# Fitting a Minibinder to a Lysine-Rich Surface

How do you grip a surface lined with lysines? Each has a flexible, greasy stem and a charged tip that prefers water, so a partner that covers one has to accommodate both. That is the problem posed by our target, a DUF3291 domain-containing protein, whose site mixes lysines with acids, hydrophobic side chains and stretches of loop.

Here is the target: MARYHLAQVNIAKAKGPMDSAVMKGFVDQLDYINQLADNSPGFVWRLQTEEGDATDISVFDDELIIINMSVWQTYEDLKQYVYSGEHLSVLKQKKDWFDKLPGSHLALWWIPSDTIPTVEEGKQALESLDTQGPTEKSFTFARPYPAPELKSA

And here is our starting minibinder, 92 residues long: MSSAEAFDYYFEELKRYVRESPRFRELVEALKEAAEGANQAEALREIRRIIERARAEYPDDEGVRAMAEFLEEFPDLSADEYWAFFMALLAQ

Co-folded model of the target and the binder:
Amino acid sequence: MARYHLAQVNIAKAKGPMDSAVMKGFVDQLDYINQLADNSPGFVWRLQTEEGDATDISVFDDELIIINMSVWQTYEDLKQYVYSGEHLSVLKQKKDWFDKLPGSHLALWWIPSDTIPTVEEGKQALESLDTQGPTEKSFTFARPYPAPELKSA
Amino acid sequence: MSSAEAFDYYFEELKRYVRESPRFRELVEALKEAAEGANQAEALREIRRIIERARAEYPDDEGVRAMAEFLEEFPDLSADEYWAFFMALLAQ
Repeated sequence: MARYHLAQVNIAKAKGPMDSAVMKGFVDQLDYINQLADNSPGFVWRLQTEEGDATDISVFDDELIIINMSVWQTYEDLKQYVYSGEHLSVLKQKKDWFDKLPGSHLALWWIPSDTIPTVEEGKQALESLDTQGPTEKSFTFARPYPAPELKSA
Repeated sequence: MSSAEAFDYYFEELKRYVRESPRFRELVEALKEAAEGANQAEALREIRRIIERARAEYPDDEGVRAMAEFLEEFPDLSADEYWAFFMALLAQ
């Protein structure tokens, strides 16, 4: 009975538009990648459009920047998903599709378990990480913070 | 060799060394702990430091050589991404 869930945001700069030849491999794998998450223990929610993915969501001045967000019941659930063998095989092709971004490109933060995050909250988590480094309000897998302390009912 | 082919090559080779060598498995566990530590820059420096020490201490160890080559081939991964790779090597 968790009072908090773990939100995750990541951004990446695509090497070209989603309908370009260079991005075809990524686009072809989106349904598989999203199904891996959807079927993982502890999965709660992911950012998506009516097409079932987040590729049409533009929230930065650069339209080549792709944002993904998801929510997980626990840190361990998300960790198991992100670093599974199946997900790792997708990670190996990342450098073929995406360019390195300056600054933070992945952030984690705790949210009340009866909520889902907004894209603005994800942007703010990345900005906090860039300016303050990891804190209890926004952190990384390398420097995790525990869920906020539960208060007695 | 594409990035994906290079990645697959190192992943399979390093997995084999983890299975066959308790010493190499211990090295990978130390690398995983380094990737879990402090901030990203410190984690990345510690990963490199561990490998440089292992190369000096075990210059003929093929697993150590292969790991050093992987880090040189994929130098731009974050600490979280290295952690994922090390964890996957240790699984099984």

Every structure and effect we discuss is a computed prediction, and nothing rests on a binding measurement. Each candidate is made from the best design so far and judged against it, and substitutions always refer to the binder.

## The loop before helix 5 and its surroundings

We begin with D76F in the loop before helix 5, and W83L in the helix itself. The starting design has no reliable placement on the target, so we cannot say what either old residue touches. The candidate scores below the start. It has no reliable placement either, which leaves no contacts to explain the drop.

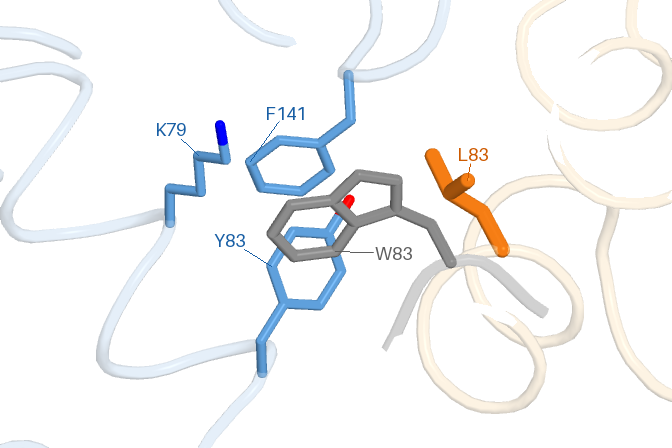
W83L near target Lys79, Tyr83 and Phe141, with the old side chain in gray, the new one in orange and target residues in blue. These views use one predicted model apiece and draw its polar contacts as dashes; the text follows the consensus of the predictions, so the two can differ.

Next come Q40E in helix 3 and P75G in the loop, again at positions with no known partners. The pair is predicted to be tolerated, with no real gain. The binder's position remains uncertain, and we keep the starting design.

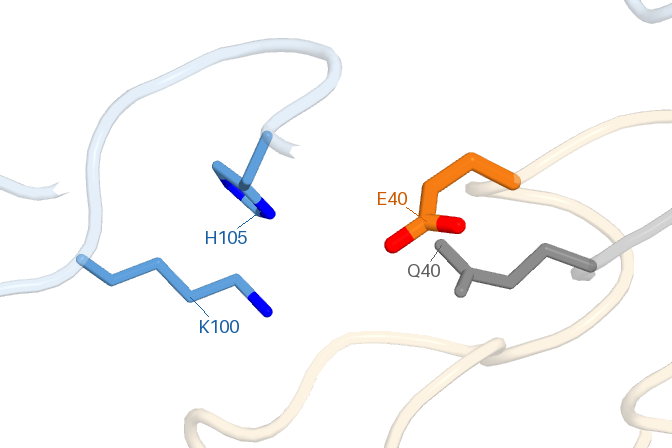
Q40E beside target Lys100 and His105.

Now take P75G with D76V, replacing an adjacent proline and aspartate whose contacts are unknown. This candidate is predicted to boost binding greatly and becomes the best design so far. A definite pose emerges: binder Val76 nestles against target Lys94, Lys95 and Asp99, while binder Gly75 grazes target Lys100. Since P75G brings no gain alongside Q40E, valine looks important, though it may need the flexible glycine beside it. Its compact hydrocarbon plausibly suits the lysine stems.

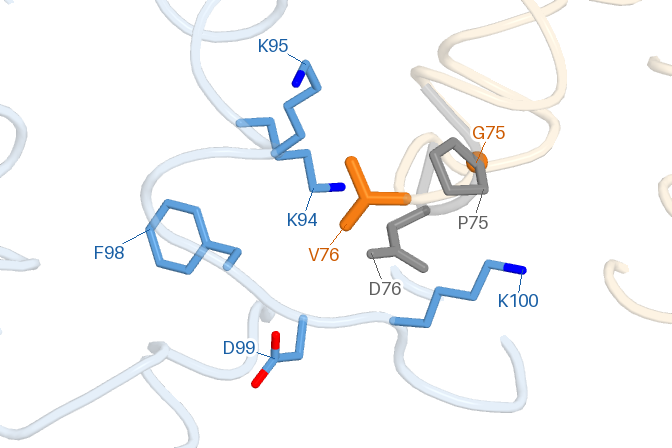
D76V and P75G among target Lys94, Lys95, Asp99 and Lys100, with the old binder laid onto the new pose.

V76Q puts an amide in that valine's place, and E81D shortens a helix 5 glutamate that lies against target Leu91 and forms a salt bridge with target Lys94. Together they are predicted to be severely damaging, and the pose becomes uncertain. A longer, polar side chain may fit poorly among the lysine stems, but this pair cannot separate the two effects.

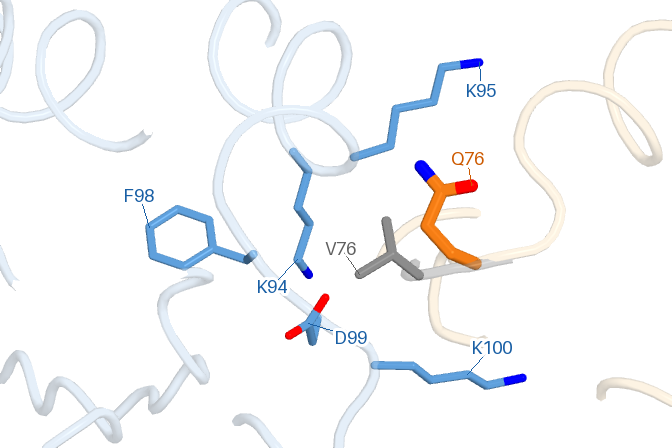
V76Q with target Lys94, Lys95, Phe98, Asp99 and Lys100.

Consider S3Q with E81I. In helix 1, binder Ser3 hydrogen-bonds to target Lys95 and Asp96, while binder Glu81 pairs with target Lys94. The candidate scores far below the best design so far and has no trustworthy pose. Isoleucine cannot make a salt bridge, and glutamine may overshoot serine's partners, so either could be responsible.

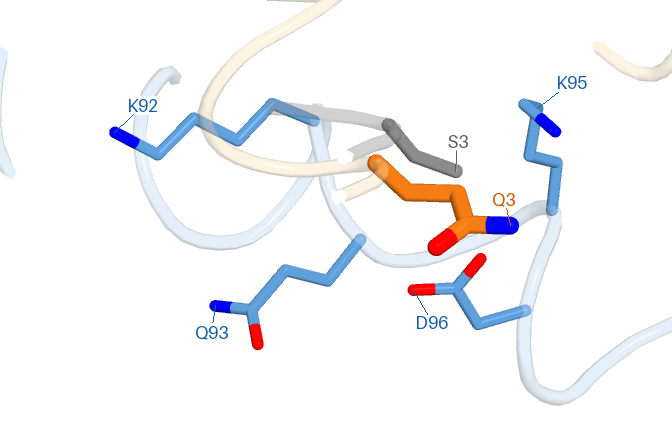
S3Q near target Lys92, Gln93, Lys95 and Asp96.

## Helix 3 and the central contacts

Binder Gln40 hydrogen-bonds to the backbone of target Gly103. We combine Q40E there with V76Q, at the valine among the target's lysines. The combination is expected to hurt badly, and the binder again lacks a settled position. Both candidates containing V76Q share this fate, which casts suspicion on the loss of valine.

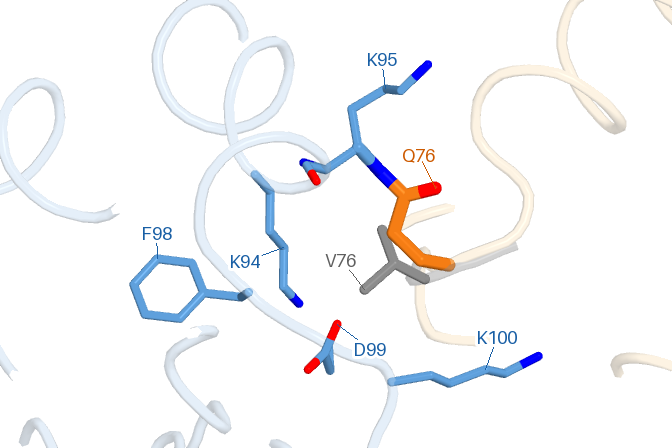
V76Q beside the target stretch comprising Lys94, Lys95, Phe98, Asp99 and Lys100.

Now Q40E, at that same contact with target Gly103, comes with L44Q, at a helix 3 leucine with no lasting partner on the target. This pair is predicted to be advantageous, and we carry both forward. Binder Glu40 still rests on target Gly103 but loses the hydrogen bond, and binder Gln44 brushes target Lys100. Added negative charge and polarity may suit this basic neighborhood, although the contacts alone do not explain the gain.

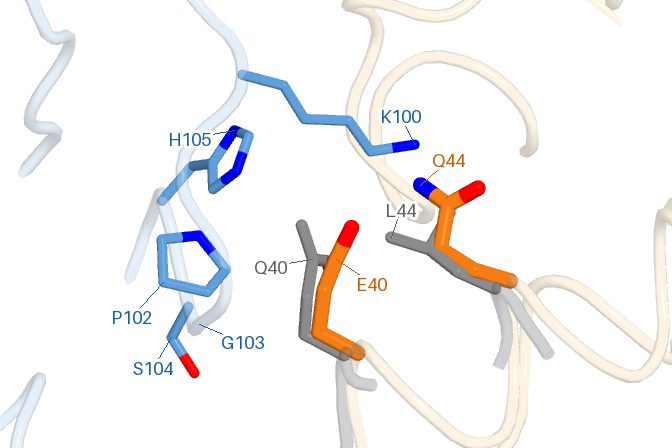
Q40E and L44Q near target Lys100, Pro102, Gly103, Ser104 and His105.

What about L77D with W83M? Binder Leu77 leans on target Leu91 and Lys94, and binder Trp83 lies against target Phe141 and Ala142. By the score, the candidate is far inferior, and no dependable pose remains. Putting a charge against a leucine and removing a broad aromatic ring could each disrupt the hydrophobic packing.

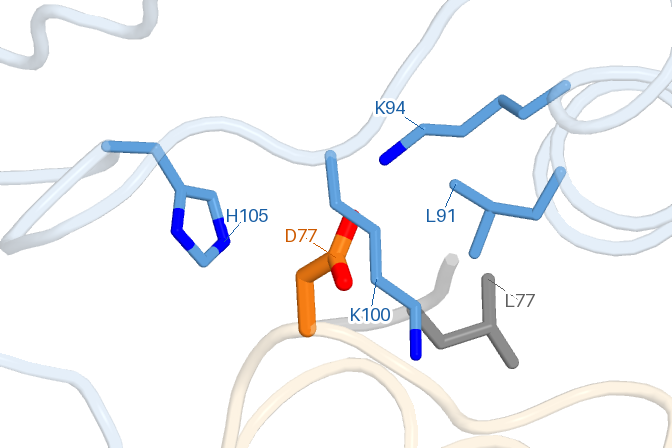
L77D with target Leu91, Lys94, Lys100 and His105.

## Around target Lys92 and Lys95

In helix 1, binder Ala4 and Phe7 both touch target Lys92. The substitutions A4Y and F7E are predicted to diminish binding sharply. The new tyrosine still meets target Lys92, and the glutamate lies against target Leu91. Elsewhere, binder Asp8 loses its salt bridge to target Lys92, and target Lys95 loses its hydrogen bond with binder Ser3 and its packing with binder Val76. The pair probably disturbs how the helix sits.

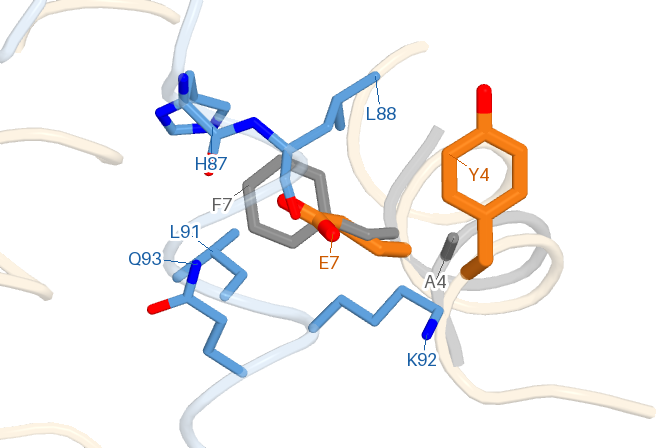
A4Y and F7E near target His87, Leu88, Leu91, Lys92 and Gln93.

Next, Q44I replaces the glutamine that skims target Lys100, and F74Q replaces a loop phenylalanine resting on target Lys95. This candidate scores far below the best design so far. Binder Ile44 finds no steady partner, and binder Gln74 only grazes target Leu91, Lys92 and Lys95. Contacts shift elsewhere too: binder Leu77 gains a backbone hydrogen bond to target Lys100, while binder Trp83 leaves target Ala142. Losing the ring against the lysine is a plausible cost.

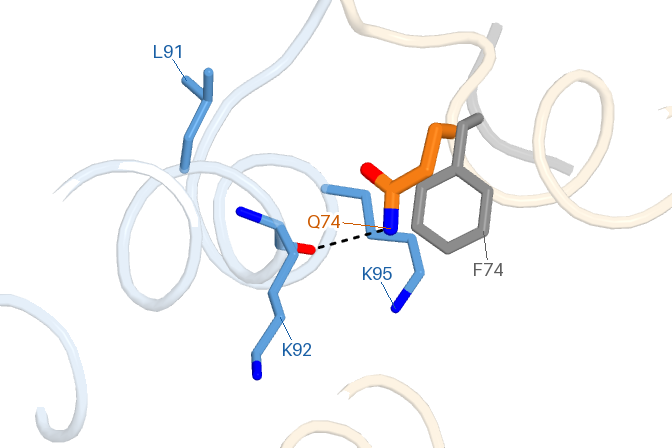
F74Q beside target Leu91, Lys92 and Lys95.

## The loop before helix 3, with helices 4 and 5

A38G trims a loop alanine that lightly touches target Gly133 and Pro134, and E46S replaces a helix 3 glutamate with no persistent target contact. The result is superior by the score, so both substitutions stay. The new residues engage the target no more than the old ones. However, binder Asp80 gains a hydrogen bond to the backbone of target Phe141, while binder Glu36 loses its backbone hydrogen bond to target Arg143. The benefit may be indirect, through a small adjustment in fit.

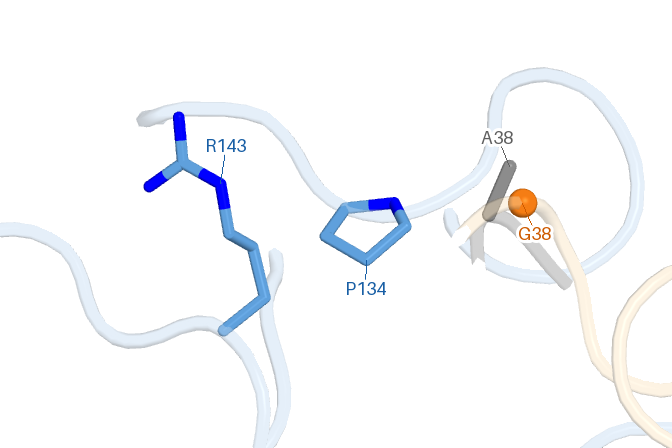
A38G near target Pro134 and Arg143.

Next door, binder Asn39 hydrogen-bonds to the backbone of target Asp130, and in helix 4, binder Glu73 forms a salt bridge with target Lys95. N39T with E73D is predicted to be neutral, and we adopt neither. The threonine keeps contact without the hydrogen bond. The aspartate retains the salt bridge and adds a backbone hydrogen bond to target Lys95, as binder Ser3 loses its own bond to that lysine. Gains and losses seem to cancel.

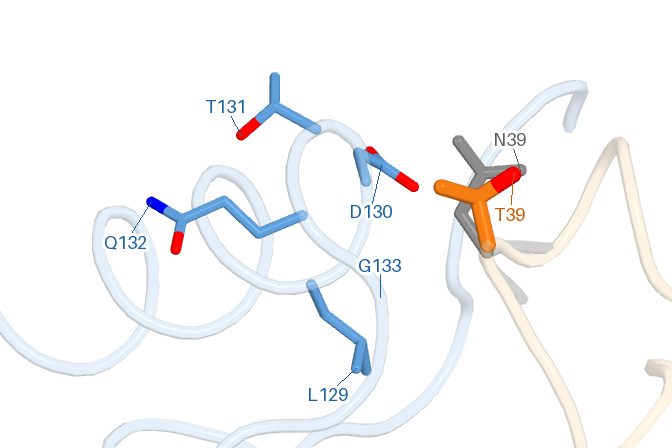
N39T along the target segment from Leu129 to Gly133.

In helix 5, E81D shortens the partner of target Leu91 and Lys94, and M87E replaces a methionine with no stable target contact. The candidate scores about level, leaving the best design so far unchanged. Binder Asp81 preserves the salt bridge and hydrogen-bonds to target Tyr83, while binder Glu87 pairs with target Lys79. Apparently either acid can serve at position 81, at least in this company, and extra polar contacts need not improve a design.

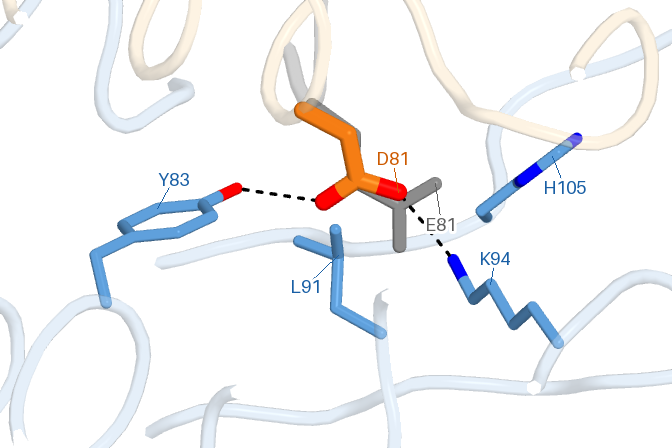
E81D with target Tyr83, Leu91, Lys94 and His105.

We return to N39T, at the asparagine bonded to target Asp130, now with R49E, at a helix 3 arginine that has no regular target partner. These are predicted to be tolerated, without a gain to carry forward. Threonine again touches target Asp130 without a hydrogen bond, and the glutamate makes no steady contact. That hydrogen bond appears dispensable.

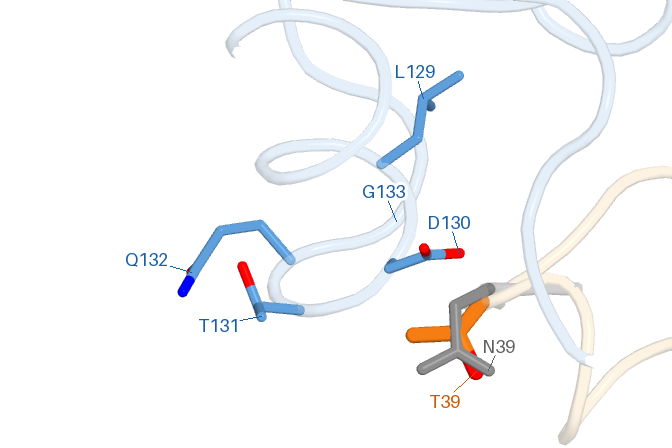
N39T near target Leu129, Asp130, Thr131, Gln132 and Gly133.

## The lysine patch and the target's Phe141 loop

A4D and F74W alter the alanine against target Lys92 and the phenylalanine against target Lys95. The pair is expected to hurt. Binder Asp4 adds a hydrogen bond to target Gln93, and binder Trp74 bonds to the backbone of target Lys92 while staying on target Lys95. Yet binder Ser3 loses its hold on that lysine, and binder Glu73 no longer nestles against it. The larger residues may displace useful neighbors.

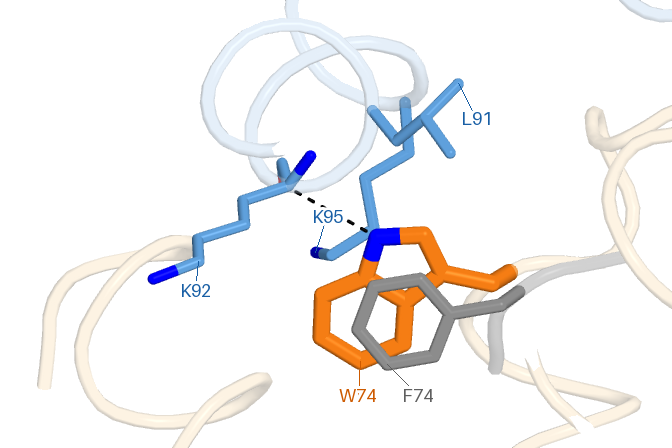
F74W beside target Leu91, Lys92 and Lys95.

Now take G38T and D80T. Binder Gly38 skims target Gly133 and Pro134, while binder Asp80, in helix 5, touches target Thr140 and hydrogen-bonds to the backbone of target Phe141 and Ala142. The change is predicted to be highly damaging. Binder Thr80 touches target Phe141 without those bonds, binder Thr38 grazes target Pro134 and Arg143, and binder Asn39 loses target Asp130. A carboxylate probably suits this backbone better than threonine does, though stiffening the binder's loop may also contribute.

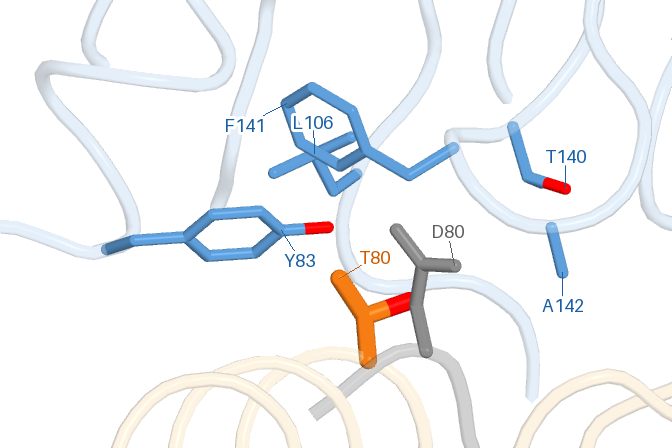
D80T among target Tyr83, Leu106, Thr140, Phe141 and Ala142.

V76Q with D80I changes both the valine among the target's lysines and the aspartate bonded to its Phe141 loop. The candidate scores far below the best design so far and cannot be placed with confidence. The likely trouble is a mismatch at either site or both: an amide at a packing position, and a hydrocarbon where backbone groups need hydrogen bonds.

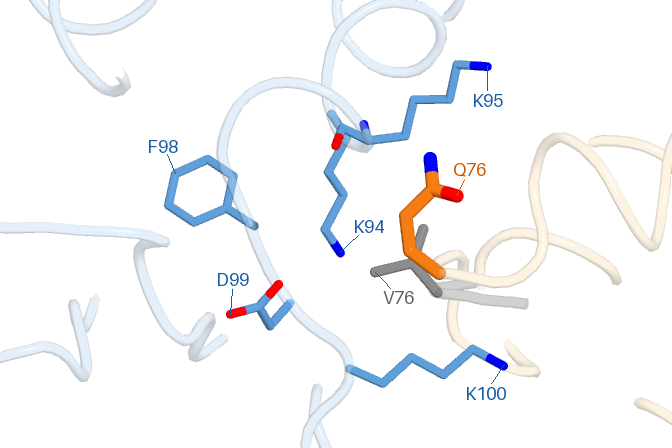
V76Q near target Lys94, Lys95, Phe98, Asp99 and Lys100.

S3D replaces the serine bonded to target Lys95 and Asp96, and W83F shrinks the ring that meets target Lys79, Phe141 and Ala142. Together they are predicted to diminish binding greatly, and no clear pose survives. The new acid may be repelled by target Asp96, and phenylalanine may cover too little surface.

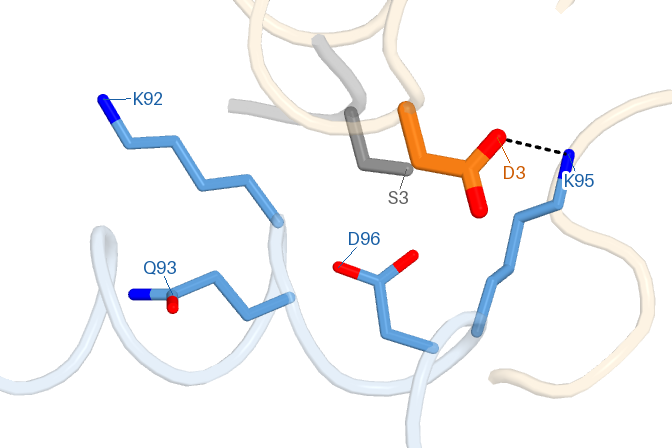
S3D beside target Lys92, Gln93, Lys95 and Asp96.

## The whole interface

The best design overall carries P75G, D76V, Q40E, L44Q, A38G and E46S. It scores far above the start, and its interface is predicted with confidence.

Here is its sequence: MSSAEAFDYYFEELKRYVRESPRFRELVEALKEAAEGGNEAEAQRSIRRIIERARAEYPDDEGVRAMAEFLEEFGVLSADEYWAFFMALLAQ

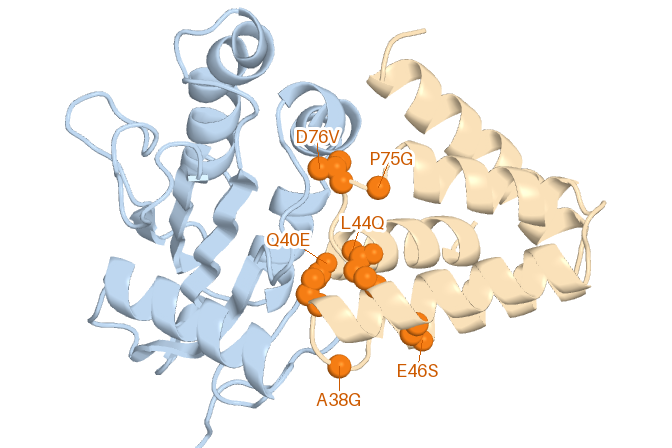
The final complex, with the target in pale blue, the binder in pale orange and side chains that differ from the start as orange spheres.

So what does this target want? At the center, the predictions favor hydrophobic packing against its lysines: a compact valine at binder position 76, with Gly75 beside it and binder Phe74 and Leu77 on the flanks. Around these, binder Asp8, Glu73 and Glu81 pair with the charged tips of target Lys92, Lys95 and Lys94, respectively, and aspartate appears acceptable at 73 and 81. The small, neutral binder Ser3 links target Lys95 and Asp96.

At the target's Phe141 loop, the predictions favor binder Asp80 for backbone hydrogen bonds and binder Trp83 for broad aromatic contact. Toward the binder's edge, they favor Gly38 with Ser46, and Glu40 with Gln44.

Because the substitutions come in pairs, these individual roles remain inferences. Still, the predictions argue against polar replacements at binder positions 74, 76 and 77, a smaller side chain at 83, removing the acid at 80 or 81, and adding bulk or charge at 3, 4 and 7. They also caution against prizing a new hydrogen bond before checking what its neighbors lose.